# Side-chain replacements in a minibinder against a DUF1801 protein

The starting design is a 72-residue minibinder modelled with two of its helices lying against a DUF1801 domain-containing protein from Gammaproteobacteria.

Target sequence: MQGKDLRDLLEAHPDAKHHLSDANDYLVSYRFDTGTEVAFDPRTVKKCSVFLAKKPPAGLYHPDDLVIYEDDDEPSSALRRVSTKLASTRPLYRVRLKDPDLAKELLDWARLA

Starting design: NREEQEAEIDKLLGQIGMAIREKKPSISKETYADFRAQLFAHIFRAFKATTSEERQALIDDLRALLEEVQAA

From binder helix 1, D10 hydrogen-bonds to the backbone of target A58, and R21 rests against target H62. From helix 2, R36 hydrogen-bonds to the backbone of target G59 and forms a salt bridge with target E105. Binder L39 and I43 cover target P57, G59 and L60, while binder F40, F44 and F47 follow the target from E105 to A113.

All structures and changes in binding described here are computed, not measured. Each variant carries one replacement in the binder and is compared with the parent, the best design up to that point.

## Around target A58, G59 and the C-terminus

From what the model says, G14Y likely diminishes binding greatly. Binder G14, in helix 1, only grazes target A58 and G59, and with tyrosine no reliable complex is predicted. The helix may pass too close to the target here to admit a ring.

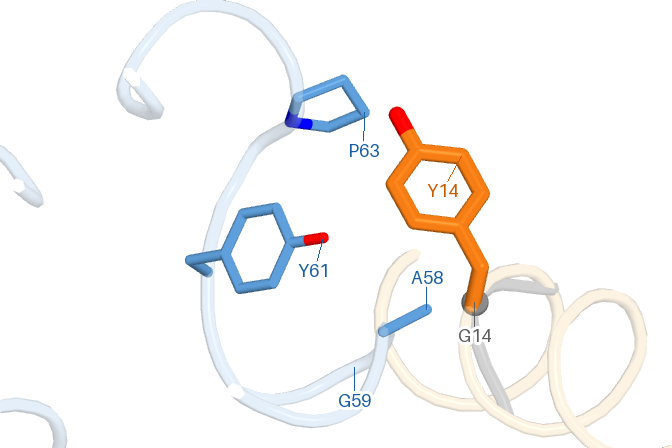
G14Y laid onto the parent's pose, with the old residue in gray, the new one in orange and target A58, G59, Y61 and P63 in blue. Only one of the repeated predictions is pictured each time, with dashes for its possible hydrogen bonds; only those that persist from model to model count as bonds in the text.

With F47W, the binder is predicted to underperform the parent by a wide margin. Binder F47 lies against target A113, whereas the tryptophan variant cannot be placed with confidence. The larger indole is probably too bulky for this spot.

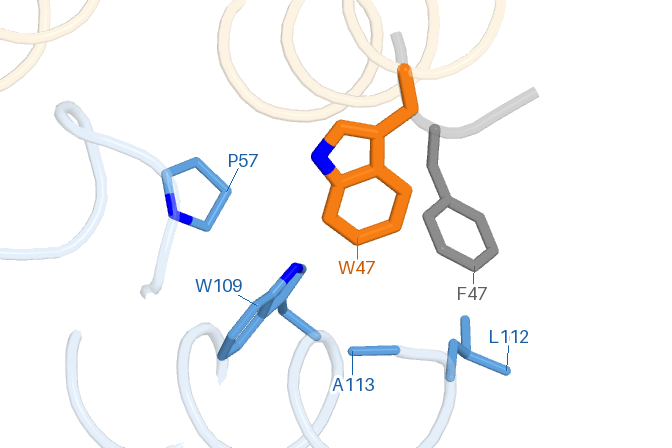
F47W beside target P57, W109, L112 and A113.

The L13G variant should bind the target far less tightly than the parent. Binder L13, in helix 1, makes only light contact with target P57, A58 and G59, yet without it the binding mode becomes uncertain. Glycine removes nonpolar surface and tends to destabilize helices, and either effect could contribute.

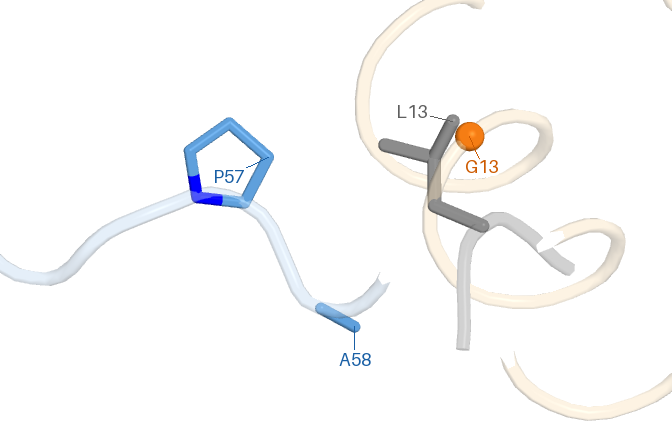
L13G beside target P57 and A58.

R36A is expected to lower affinity sharply. Alanine can supply neither the hydrogen bond to target G59 nor the salt bridge to target E105, and no dependable pose remains. The arginine appears to anchor the binder to both target segments at once.

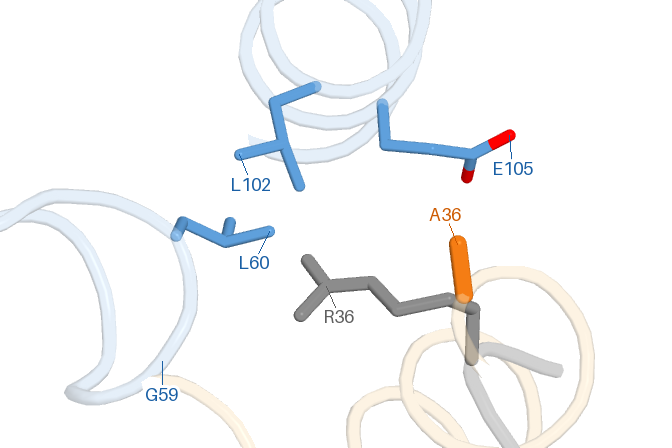
R36A with target G59, L60, L102 and E105.

## The flanks of the interface

According to the model, R21A likely enhances binding, and this variant becomes the parent. Alanine gives up the contact with target H62. Elsewhere, binder F40 gains target L60 and binder F44 gains target W109, while binder F47 leaves target A113. Removing the long, charged side chain may let helix 2 settle differently.

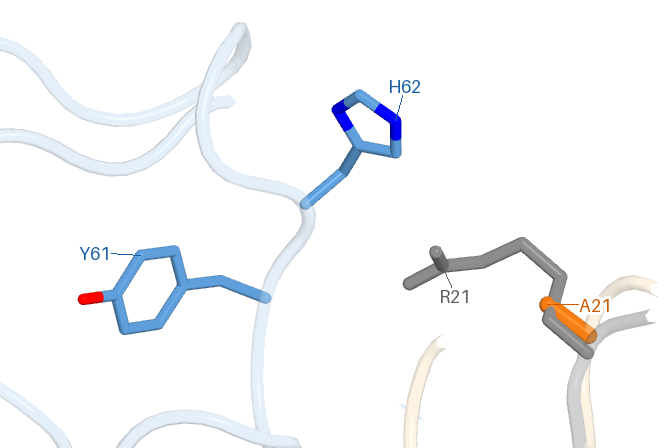
R21A near target Y61 and H62.

With F47M, the binder is predicted to outperform the parent, and the replacement is carried forward. Binder F47 has no lasting contact in the parent, whereas methionine brushes target W109, L112 and A113. The hydrogen bond from binder D10 to target A58, seen in the starting design, is regained, and binder R36 loses its packing against target E105. A flexible chain may fit here more easily than a rigid ring.

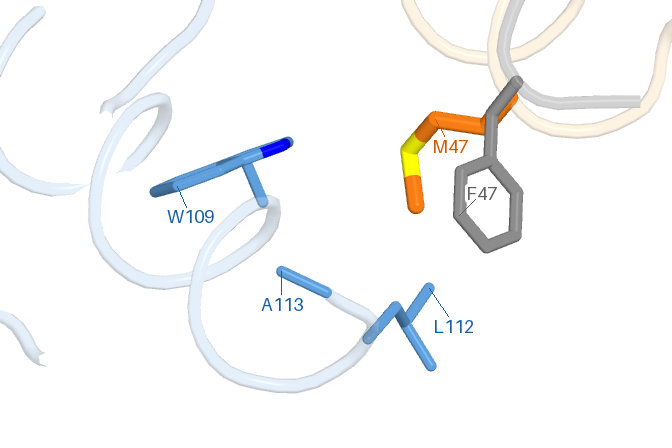
F47M beside target W109, L112 and A113.

The D10L variant should bind much less tightly than the parent. A leucine side chain cannot reproduce the aspartate's hydrogen bond to the backbone of target A58, and the model finds no convincing complex. That bond probably helps to position helix 1.

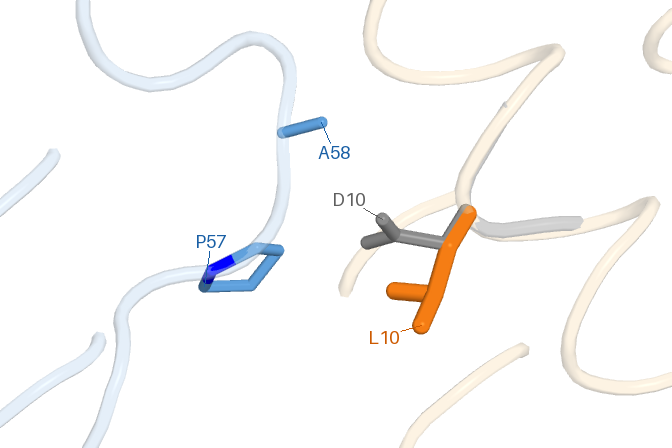
D10L laid onto the parent's pose, beside target P57 and A58.

K24R is expected to leave affinity intact, and the parent is retained. Lysine and arginine both form a salt bridge from helix 1 to target D99, consistent with their shared positive charge.

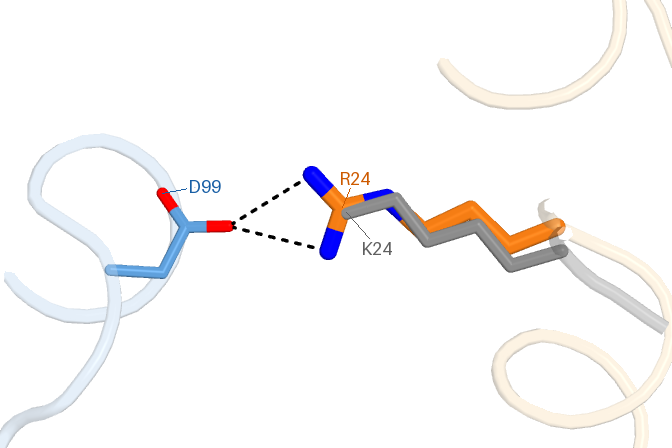
K24R with target D99.

From what the model says, D34S likely has no appreciable effect on binding, so the aspartate stays. Neither side chain at this helix 2 position keeps a contact with the target, which presumably explains the tolerance.

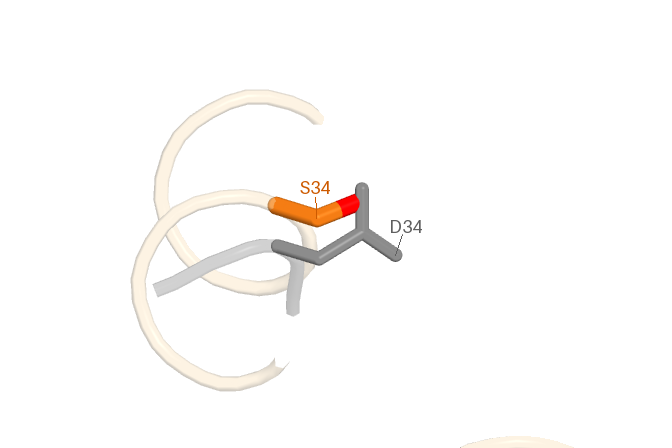
D34S, with no target residue close enough to be drawn.

## Helix 1 and the far end of helix 2

With L13F, the binder is predicted to outperform the parent and takes its place. In the parent, binder L13 sits against target A58, and phenylalanine extends that contact to target P57. Aromatic rings pack well against proline, which may account for the gain.

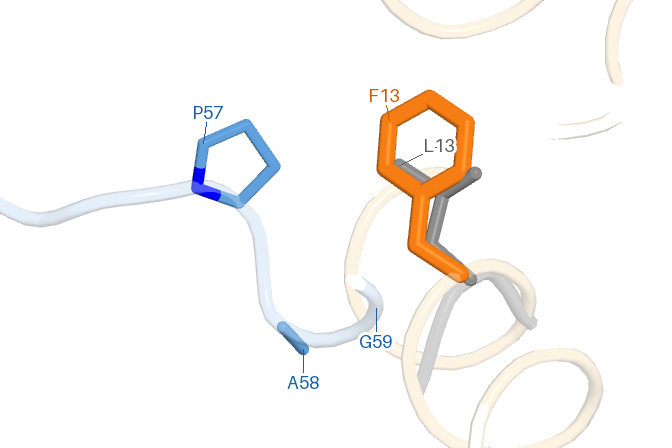
L13F beside target P57, A58 and G59.

The M47A variant should bind about as well as the parent, which keeps its methionine. Alanine loses the contact with target L112, while binder R36 resumes packing against target E105. Taken with F47W and F47M, this suggests that avoiding a bulky ring matters more here than any contact methionine makes.

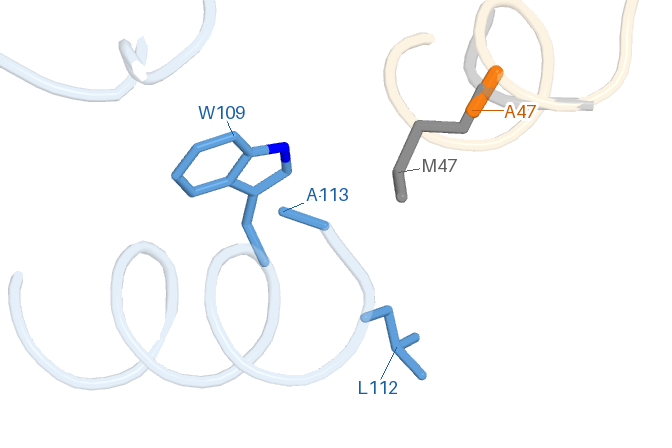
M47A beside target W109, L112 and A113.

D10G is expected to lower affinity severely. As with leucine, the group that bonds to the backbone of target A58 is gone, and the binder has no well-defined placement. Similar results from a larger and a smaller residue point to the missing carboxylate as the cause.

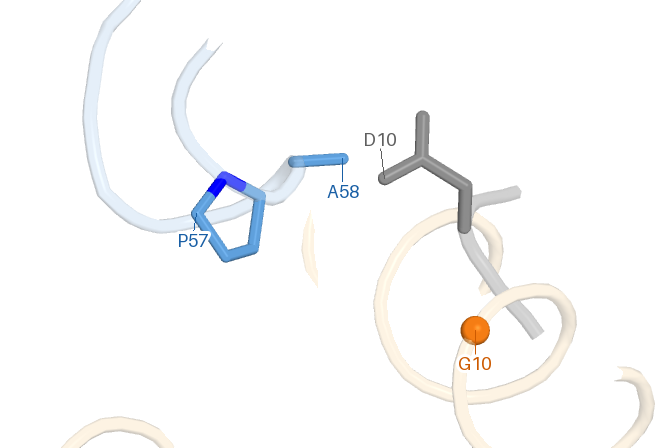
D10G beside target P57 and A58.

The model indicates that M18H likely makes little difference to binding, and it is not adopted. Binder M18, in helix 1, leans on target H62, whereas histidine holds no steady contact, and binder L39 also loses target G59. These losses do not explain the unchanged outcome.

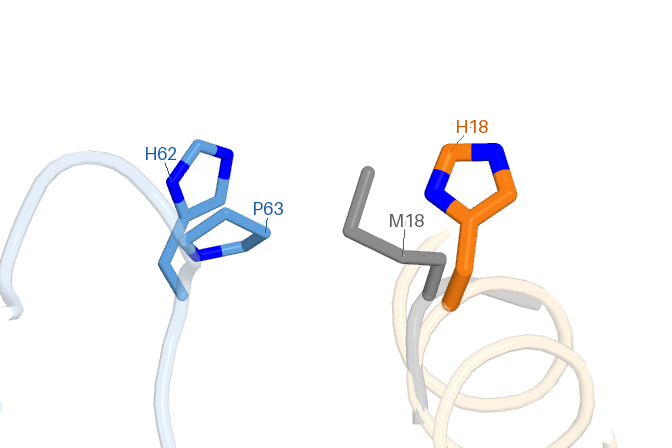
M18H near target H62 and P63.

With F44L, the binder is computed to outperform the parent, and leucine is carried forward. Binder F44 presses against target L112, which leucine only skims. Binder R36 gains packing against target E105, and binder F40 loses target L60. The smaller side chain may ease the seating of helix 2, although the contacts alone give no clear reason.

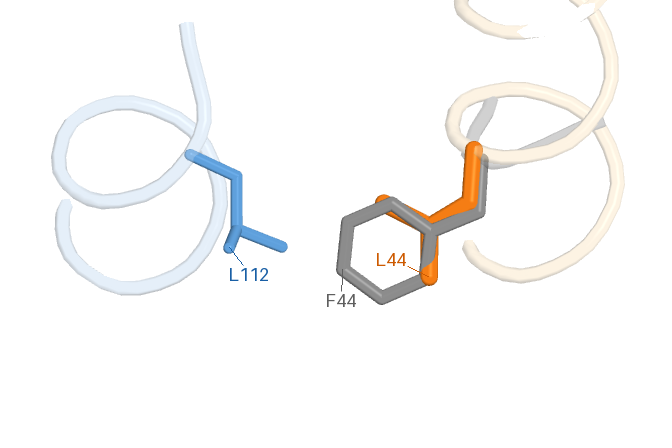
F44L beside target L112.

The K24R variant, now made from this parent, should bind about as well as the parent does, and lysine again stays. This time arginine does not maintain the salt bridge to target D99, which suggests that the pairing contributes little.

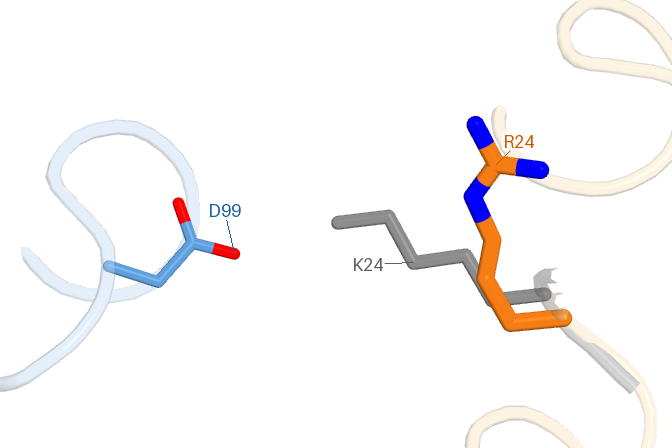
K24R in the later parent, with target D99.

## Facing target G59 and the D99–W109 stretch

Y32E is expected to lower affinity markedly. Binder Y32, in helix 2, lightly touches target D99 and L102, and glutamate keeps neither contact. A negative charge near target D99 may be repelled, or the ring may support the binder's own fold.

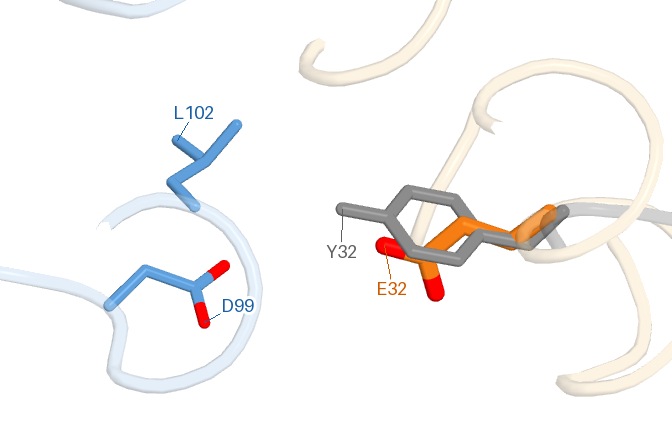
Y32E near target D99 and L102.

By the model's account, G14F likely diminishes binding. Where glycine lies just within reach of target A58 and G59, phenylalanine packs against target P63. The new contact brings no net benefit, and together with G14Y this suggests that aromatic bulk hinders the close approach of helix 1.

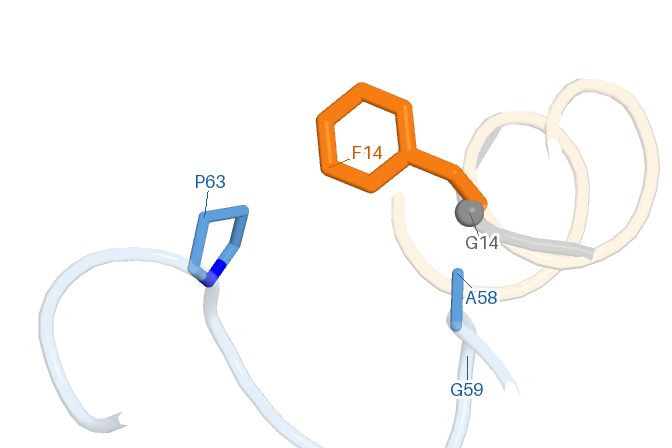
G14F with target A58, G59 and P63.

With F40H, the binder is predicted to underperform the parent. Binder F40 spans target E105, D108 and W109, of which histidine retains only E105, although binder M47 picks up target W109. The smaller, more polar ring probably covers this face of the target helix less well.

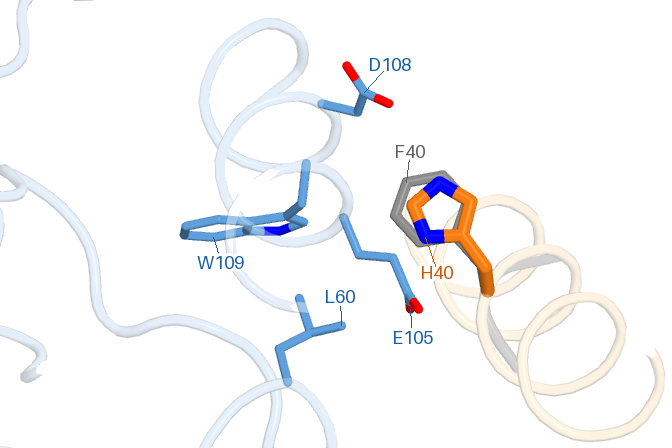
F40H with target L60, E105, D108 and W109.

The R36Y variant should bind far less tightly than the parent. Tyrosine keeps the packing against target L102 but loses the hydrogen bond to target G59 and both the packing and the salt bridge with target E105. Binder D10 also loses its bond to target A58, and binder F13 leaves target P57. Binder Y32 gains packing and a hydrogen bond with target D99, apparently too little to compensate. As with R36A, the arginine's polar contacts seem hard to replace.

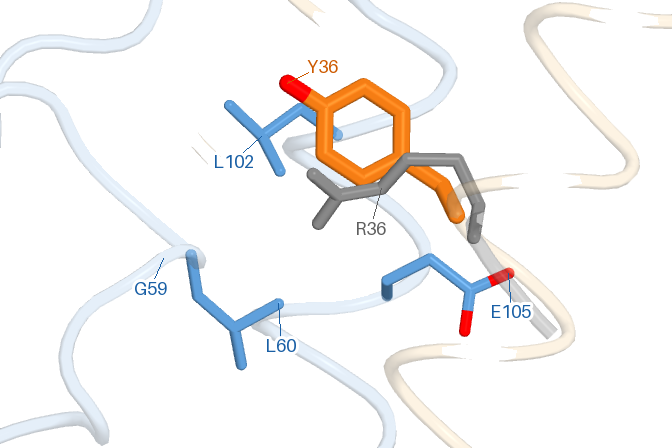
R36Y with target G59, L60, L102 and E105.

## The interface as a whole

The best design of the series is L13F/R21A/F44L/F47M, which is predicted to bind far better than the starting design and has a confidently modelled interface.

Final design: NREEQEAEIDKLFGQIGMAIAEKKPSISKETYADFRAQLFAHILRAMKATTSEERQALIDDLRALLEEVQAA

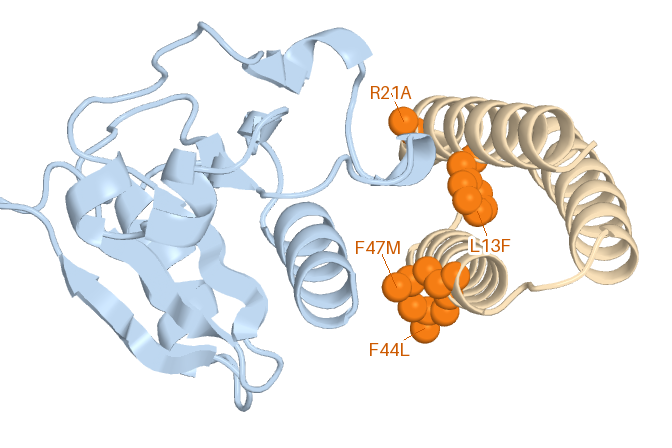
The final complex, with the target in pale blue, the binder in pale orange and the side chains that differ from the start as orange spheres.

The predictions favor a binder with two polar anchors: aspartate at position 10 for the backbone of target A58, and arginine at 36 for the backbone of target G59 and the carboxylate of target E105. Nonpolar packing surrounds them, with phenylalanine at binder position 13 against target P57 and phenylalanine at 40 across target E105, D108 and W109. Binder L39 and I43 complete this surface, though neither is varied.

At the edges of the binder, the predictions favor less bulk: alanine at 21, leucine at 44, and methionine or alanine at 47. Positions 18, 24 and 34 tolerate the replacements tried. The changes predicted to harm binding are aromatic rings in place of binder G14, glycine at 13, glutamate at 32, histidine at 40, tryptophan at 47 and the loss of either polar anchor.